A leucine near the start of the target chain offered a binder two things at once: a greasy side chain to lean on and a backbone open to hydrogen bonding. The target was a bacterial plasmid stabilization system protein, possibly a single domain of it, and the binder was a nanobody of 120 residues. Every structure here was computed, and every statement about binding was inferred from those structures without any measurement.

Target sequence: MNIKLITTIEYNQTFSRAYKKLSLKEKILAEKREKIFRQNAFDPKLKTHKLKGKLKDYWLFSITYSHRILFKFTIKGKVLFYDIGDHDIYQ

Starting nanobody: QVQLQESGGGLVQAGGSLRLSCAASGRTDSLKVMAWFRQTPGKEREFVAAINLETGNPLYADSVKGRLTISRGNAKNTVSLQMNVLKPDDTAVYYCAASRDYEIKEFDYWGQGTQVTVSS

The two are predicted to dock like this:
Amino acid sequence: MNIKLITTIEYNQTFSRAYKKLSLKEKILAEKREKIFRQNAFDPKLKTHKLKGKLKDYWLFSITYSHRILFKFTIKGKVLFYDIGDHDIYQ
Amino acid sequence: QVQLQESGGGLVQAGGSLRLSCAASGRTDSLKVMAWFRQTPGKEREFVAAINLETGNPLYADSVKGRLTISRGNAKNTVSLQMNVLKPDDTAVYYCAASRDYEIKEFDYWGQGTQVTVSS
Repeated sequence: MNIKLITTIEYNQTFSRAYKKLSLKEKILAEKREKIFRQNAFDPKLKTHKLKGKLKDYWLFSITYSHRILFKFTIKGKVLFYDIGDHDIYQ
Repeated sequence: QVQLQESGGGLVQAGGSLRLSCAASGRTDSLKVMAWFRQTPGKEREFVAAINLETGNPLYADSVKGRLTISRGNAKNTVSLQMNVLKPDDTAVYYCAASRDYEIKEFDYWGQGTQVTVSS
């Protein structure tokens, strides 16, 4: 069993600007997936995984087939959301 | 060391309710998460619910969502499991567990368990 509980989510400016550009449908899906993330960041529906290479220490979870949230776990169970967009945003 | 003590188990008729409690004692300042598991003979221990001790935010197994409620108790490092509309399938030994970390593959501490029996 893989459980990852969190305490708080913080949002940087890049995430906030990218979120603002999403369609209404995409925003609804993002909010639904963030709710799941707050319950268990490792919920299988999210396909949460750690990146390798130049973005090692960063993580992704899925909102749709194409859209992901880029984030880090920080201290004391805190999480910082860096960006949101299609899956090609971090190549 | 941390010791976990469950209470509140017993015999109840189907459709009834029970409230389980678990208290942690010892070096409890490092605990981040407490949880309930259950086990029937011959089966693997099944996750029931967990709670973030700092935020009170719960996590439930799909099989119990809507009927069982985990909450922080009145005393520090105490959690409870409110069990409503009980079914014979809920018959099990219920174990309290605790973790020092928010990321959990295995819980660090376990109680001895309390029997819950739901009769037809």

Residues are numbered sequentially along each chain, not by an antibody scheme. At the outset, the nanobody's CDR3 loop lay alongside the target's N-terminal segment, with Tyr102 and Ile104 pairing backbone to backbone with target Leu5 and Ile3. From CDR2, Asn52 hydrogen bonded to the backbone of target Ile6. Val33 of CDR1 rested on target Leu5, while framework residues Phe37 and Phe47 met target Met1.

Each mutant was compared with the parent sequence, meaning the best design up to that point. All swaps were in the nanobody.

## Mutant 1: I51V and L59M

The CDR2 swaps I51V and L59M gave a mutant that was less likely to bind, by the model. Ile51 had only grazed target Leu5, and the shorter valine made no lasting contact. Leu59 had fitted against target Ile3, Leu5, Gln39 and Asn40, whereas methionine kept only Ile3 and Asn40. A flexible, unbranched chain may have filled that space less well, although either swap could have been responsible. Both were dropped.

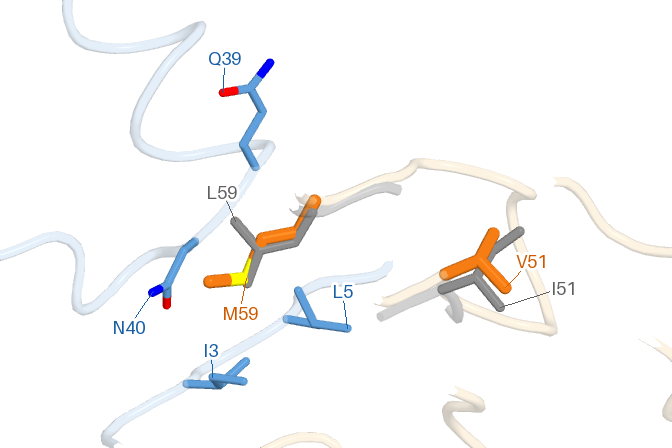
L59M and I51V are shown near target Ile3, Leu5, Gln39 and Asn40, with old side chains in gray, new ones in orange and target residues in blue. Each close-up shows one of several predicted models, with close polar atoms joined by dashes; only those that persist from model to model count as bonds in the text.

## Mutant 2: P58T and K105E

With P58T in CDR2 and K105E in CDR3, predicted binding became far less likely. Pro58 had brushed target Gln39, and Lys105 had lightly touched target Met1 and Asn2. The mutant could not be placed reliably on the target, a change those faint contacts did not explain. Losing proline's rigidity or reversing a charge might have mattered. The parent sequence stayed.

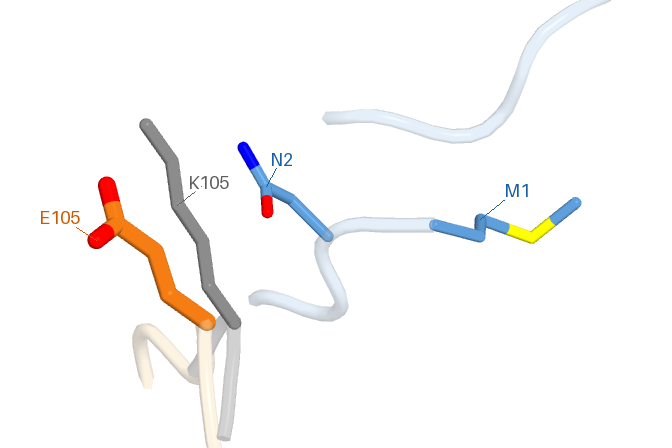
K105E is shown beside target Met1 and Asn2.

## Mutant 3: N57I and E106D

Combining N57I in CDR2 with E106D in CDR3 made the nanobody more likely to bind, by the model. Asn57 had held no steady contact, but isoleucine settled against Arg38 and Gln39 on a target helix. Although polar at their tips, these residues have hydrocarbon stems that a nonpolar side chain can cover. Position 106 had no persistent contact with either acid. Ile57 was therefore the more plausible contributor, though it was not tested alone. Both swaps entered the parent sequence.

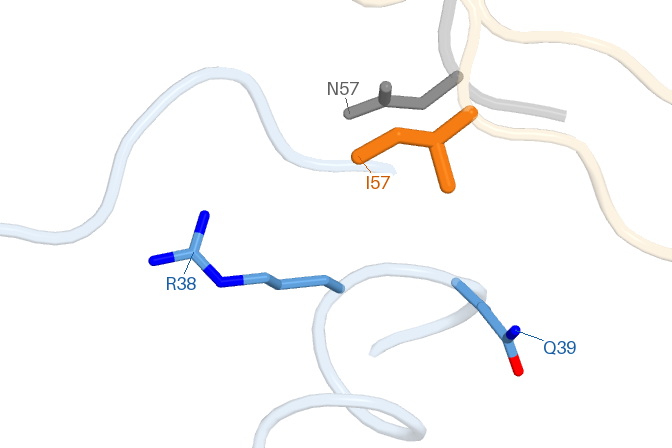
N57I is shown with target Arg38 and Gln39.

## Mutant 4: E54L and I57N

A mutant carrying E54L and the reversal I57N, both in CDR2, was predicted to be less likely to bind. Leucine at 54 lay against target Thr7, as glutamate had. Restoring Asn57 gave up the contacts with target Arg38 and Gln39. This supported a role for Ile57 but left the effect of Leu54 unknown, and neither swap was kept.

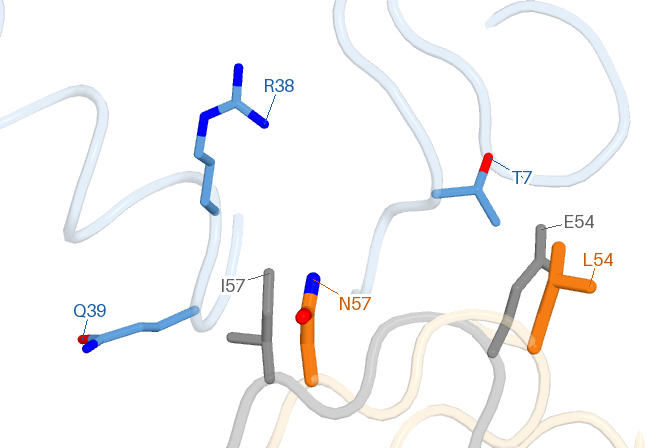
I57N and E54L are shown with target Thr7, Arg38 and Gln39.

## Mutant 5: E103D and F107Y

The CDR3 swaps E103D and F107Y left the mutant far less likely to bind, by the model. Glu103 had formed a salt bridge with target Lys4 while lying against both Lys4 and Phe42. Aspartate, one carbon shorter, kept the salt bridge but no longer reached Phe42. Phe107 had skimmed target Met1 and Ile3, and tyrosine skimmed only Ile3. Nanobody Phe37 also lost its contact with Met1. Preserving the charge pair was not enough, perhaps because the surrounding nonpolar contacts had thinned. Both swaps were discarded.

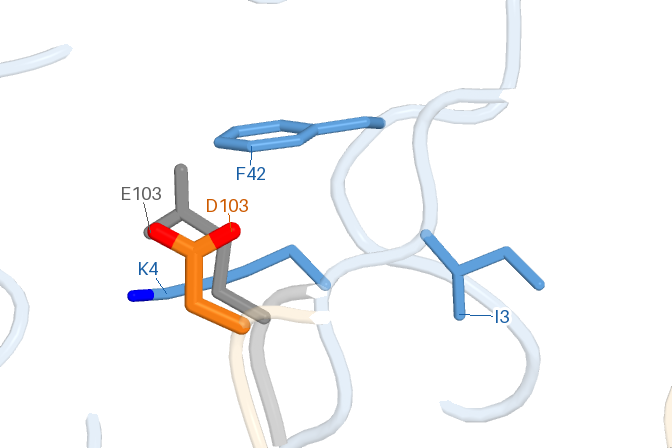
E103D is shown with target Ile3, Lys4 and Phe42.

## Mutant 6: V33Y

On its own, the CDR1 swap V33Y made binding far less likely in the prediction. Val33 had sat against target Leu5, and with tyrosine there, no dependable complex emerged. The large ring probably did not fit a space suited to a compact side chain, so valine remained.

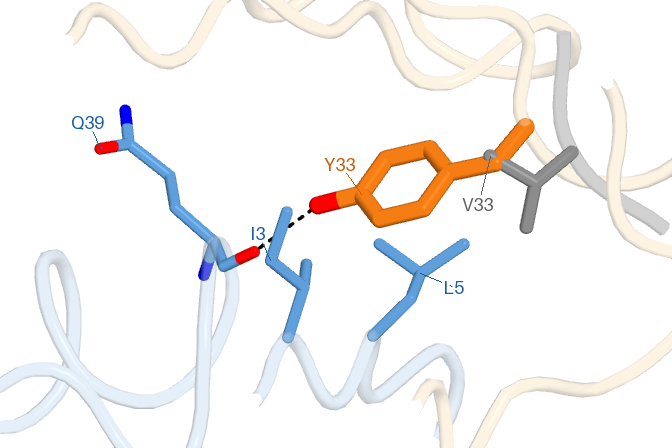
V33Y is shown with target Ile3, Leu5 and Gln39.

## Mutant 7: E54I and Y102L

Pairing E54I in CDR2 with Y102L in CDR3 produced a mutant more likely to bind, by the model. Isoleucine kept the contact with target Thr7 and may have suited its methyl group better than a charged glutamate did. Leu102 preserved the backbone hydrogen bond and side-chain contact with target Leu5, but lost tyrosine's reach to Thr7 and Gly77. Framework Lys65 also came near target Lys45, a potentially repulsive pairing. This comparison could not separate the swaps, and both joined the parent sequence.

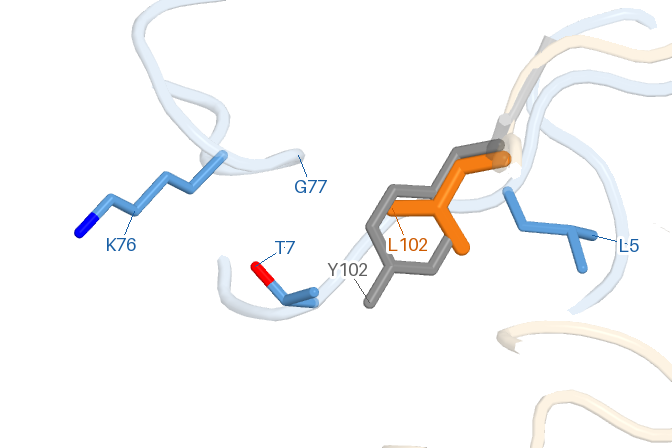
Y102L is shown with target Leu5, Thr7, Lys76 and Gly77.

## Mutant 8: N52V

After the CDR2 swap N52V, the model judged the nanobody far less likely to bind. Asn52 had touched target Leu5 and hydrogen bonded to the backbone of Ile6. Valine retained the Leu5 contact but had no polar group for that bond. Nanobody Ile57 also lost target Arg38 and Gln39, and Lys65 moved away from target Lys45. The hydrogen bond may thus have helped position all of CDR2. Asparagine was retained.

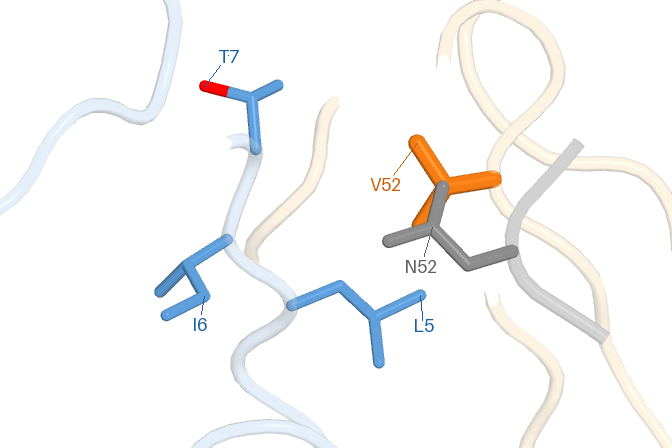
N52V is shown with target Leu5, Ile6 and Thr7.

## Mutant 9: N52L

The mutant with N52L was also far less likely to bind, by the model, and it had no trustworthy placement on the target. Leucine resembles asparagine in shape but lacks its amide, so it could not replace the bond to target Ile6. Together with the valine result, this suggested that the position needed hydrogen bonding more than nonpolar surface. The parent sequence was unchanged.

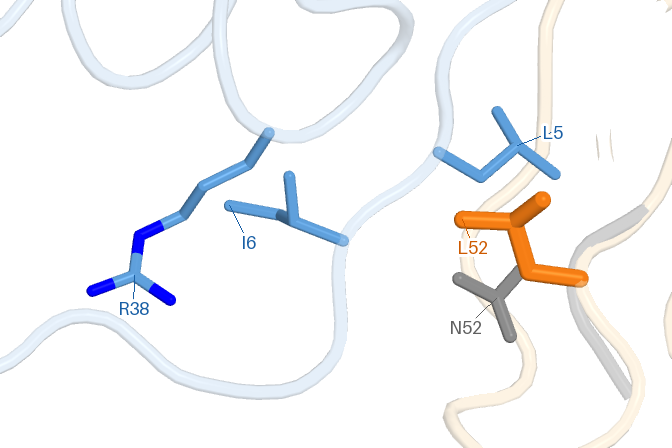
N52L is shown with target Leu5, Ile6 and Arg38, with the mutant laid onto the parent sequence's pose.

## Mutant 10: V33Y and K105W

Introducing V33Y in CDR1 and K105W in CDR3 sharply lowered the predicted likelihood of binding. Val33 had contacted target Leu5 and Lys105 had grazed Met1 and Asn2, but the mutant yielded no convincing complex. Since V33Y had already done this alone, little could be learned about tryptophan at 105. Neither swap was carried forward.

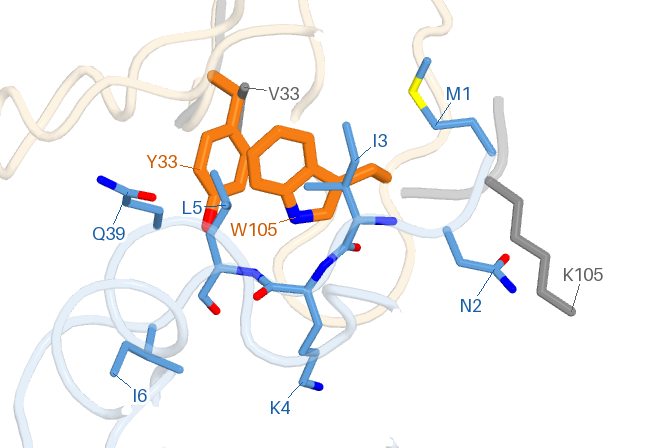
K105W and V33Y are shown along target Met1 to Ile6 and Gln39, with the mutant overlaid on the parent sequence's pose.

## Mutant 11: N52F and E103L

With N52F in CDR2 and E103L in CDR3, the mutant was far less likely to bind, by the model. Its position on the target was uncertain. Phenylalanine could not supply Asn52's hydrogen bond to target Ile6, and leucine could not form Glu103's salt bridge with target Lys4. Earlier results made position 52 a sufficient suspect, so the value of the salt bridge remained open. Both swaps were set aside.

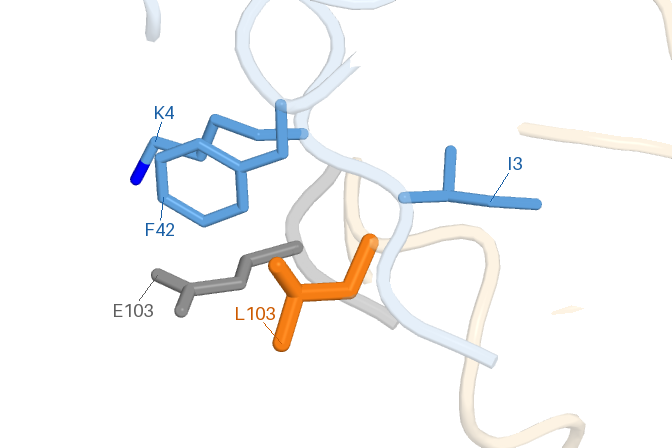
E103L is shown with target Ile3, Lys4 and Phe42, with the mutant placed in the parent sequence's pose.

## Mutant 12: L102Y

Reversing a CDR3 swap with L102Y made binding more likely, by the model. The backbone bond to target Leu5 persisted, while the side chain traded leucine's contact with Leu5 for contacts with target Lys76 and Gly77. An aromatic ring can lie flat against a lysine stem and the exposed backbone of a glycine. Nearby, nanobody Ile104 gained contacts with target Ile3 and Leu5, and Lys105 settled on Asn2.

This mutant became the parent sequence. It differed from mutant 3 only by E54I, which pointed to Ile54 as the source of the predicted gain in mutant 7.

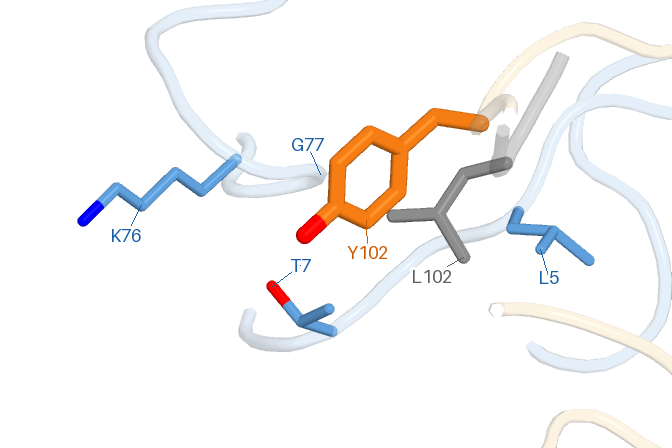
L102Y is shown with target Leu5, Thr7, Lys76 and Gly77.

## Mutant 13: L59W

The CDR2 swap L59W left the mutant about as likely to bind as before, by the model. Leu59 had contacted target Ile3, Gln39 and Asn40. Tryptophan kept Ile3 and Gln39 but exchanged Asn40 for Leu5, while nanobody Ile57 lost target Arg38. There seemed to be room for the ring, with gains and losses roughly cancelling. Leucine stayed.

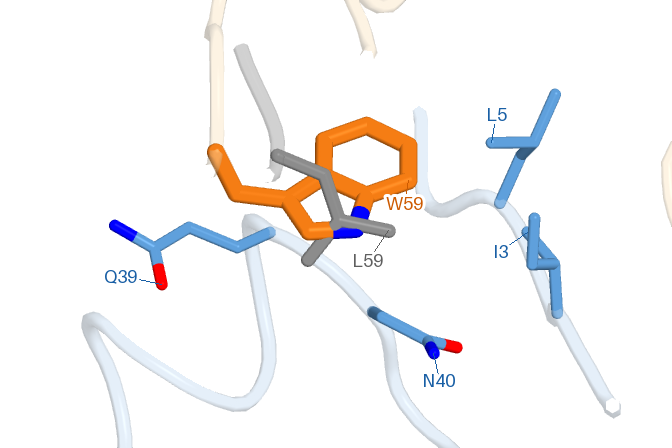
L59W is shown with target Ile3, Leu5, Gln39 and Asn40.

## Mutant 14: V33Y and K105Y

Tyrosines in both CDR1 and CDR3, from V33Y and K105Y, made predicted binding far less likely. In the parent sequence, Val33 rested on target Leu5 and Lys105 on target Asn2. Like the other Tyr33 mutants, this one could not be positioned with confidence. Crowding at 33 probably masked any effect at 105, and both swaps were dropped.

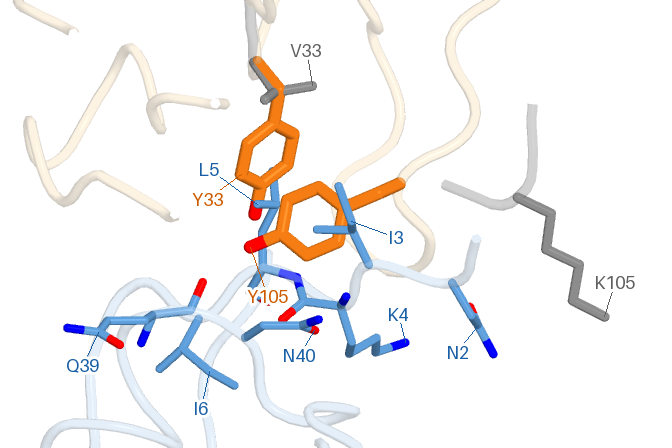
K105Y and V33Y are shown with target Asn2 to Ile6, Gln39 and Asn40, with the mutant superimposed on the parent sequence's pose.

## Mutant 15: I104A

Trimming a CDR3 side chain with I104A gave a mutant less likely to bind, by the model. Alanine kept the backbone hydrogen bond to target Ile3 but lost isoleucine's side-chain contacts with Ile3 and Leu5. Framework Phe47 picked up a contact with Ile3, apparently without making up the difference. The backbone pairing seemed to benefit from a nonpolar cover, and Ile104 was kept.

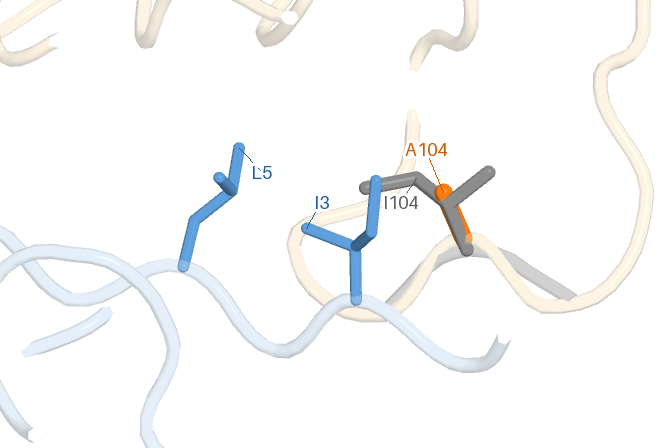
I104A is shown with target Ile3 and Leu5.

## Mutant 16: K32N

With K32N in CDR1, the predicted likelihood of binding was essentially unchanged. Lysine and asparagine each made only glancing contact with target Leu5, suggesting that neither length nor charge mattered much there. The parent sequence stood.

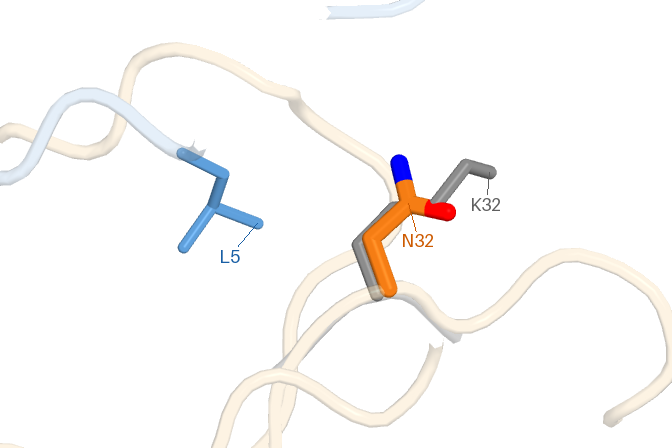
K32N is shown beside target Leu5.

## What the target wanted

The best design was mutant 12, which carried E54I, N57I and E106D. It had a confidently modelled interface and was far more likely to bind than the starting nanobody, by the model.

Final nanobody: QVQLQESGGGLVQAGGSLRLSCAASGRTDSLKVMAWFRQTPGKEREFVAAINLITGIPLYADSVKGRLTISRGNAKNTVSLQMNVLKPDDTAVYYCAASRDYEIKDFDYWGQGTQVTVSS

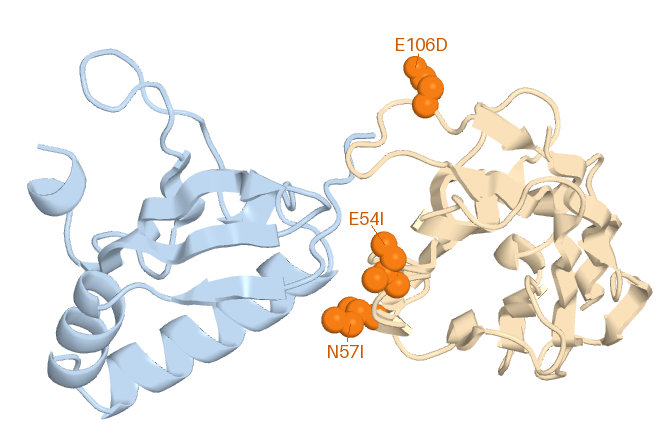
The whole final complex is shown with the target in pale blue, the nanobody in pale orange and the side chains that differ from the start as orange spheres.

The predictions favored a binder that paired with the backbone of the target's N-terminal segment and covered its nonpolar side chains. In CDR3, that meant an aromatic Tyr102 reaching target Lys76 and Gly77, and a substantial hydrophobe, Ile104, over target Ile3 and Leu5. Glu103 spanned target Lys4 and Phe42, though it was never changed alone.

Elsewhere, the model preferred a compact Val33 against target Leu5 and the amide of Asn52 at the backbone of target Ile6. It favored isoleucine at 54 beside target Thr7 and, less certainly, at 57 against target Arg38 and Gln39. Position 59 accepted leucine or tryptophan, and position 32 lysine or asparagine.

The predictions argued against a bulky ring at 33, a nonpolar replacement at 52, and shrinking the side chain at 104.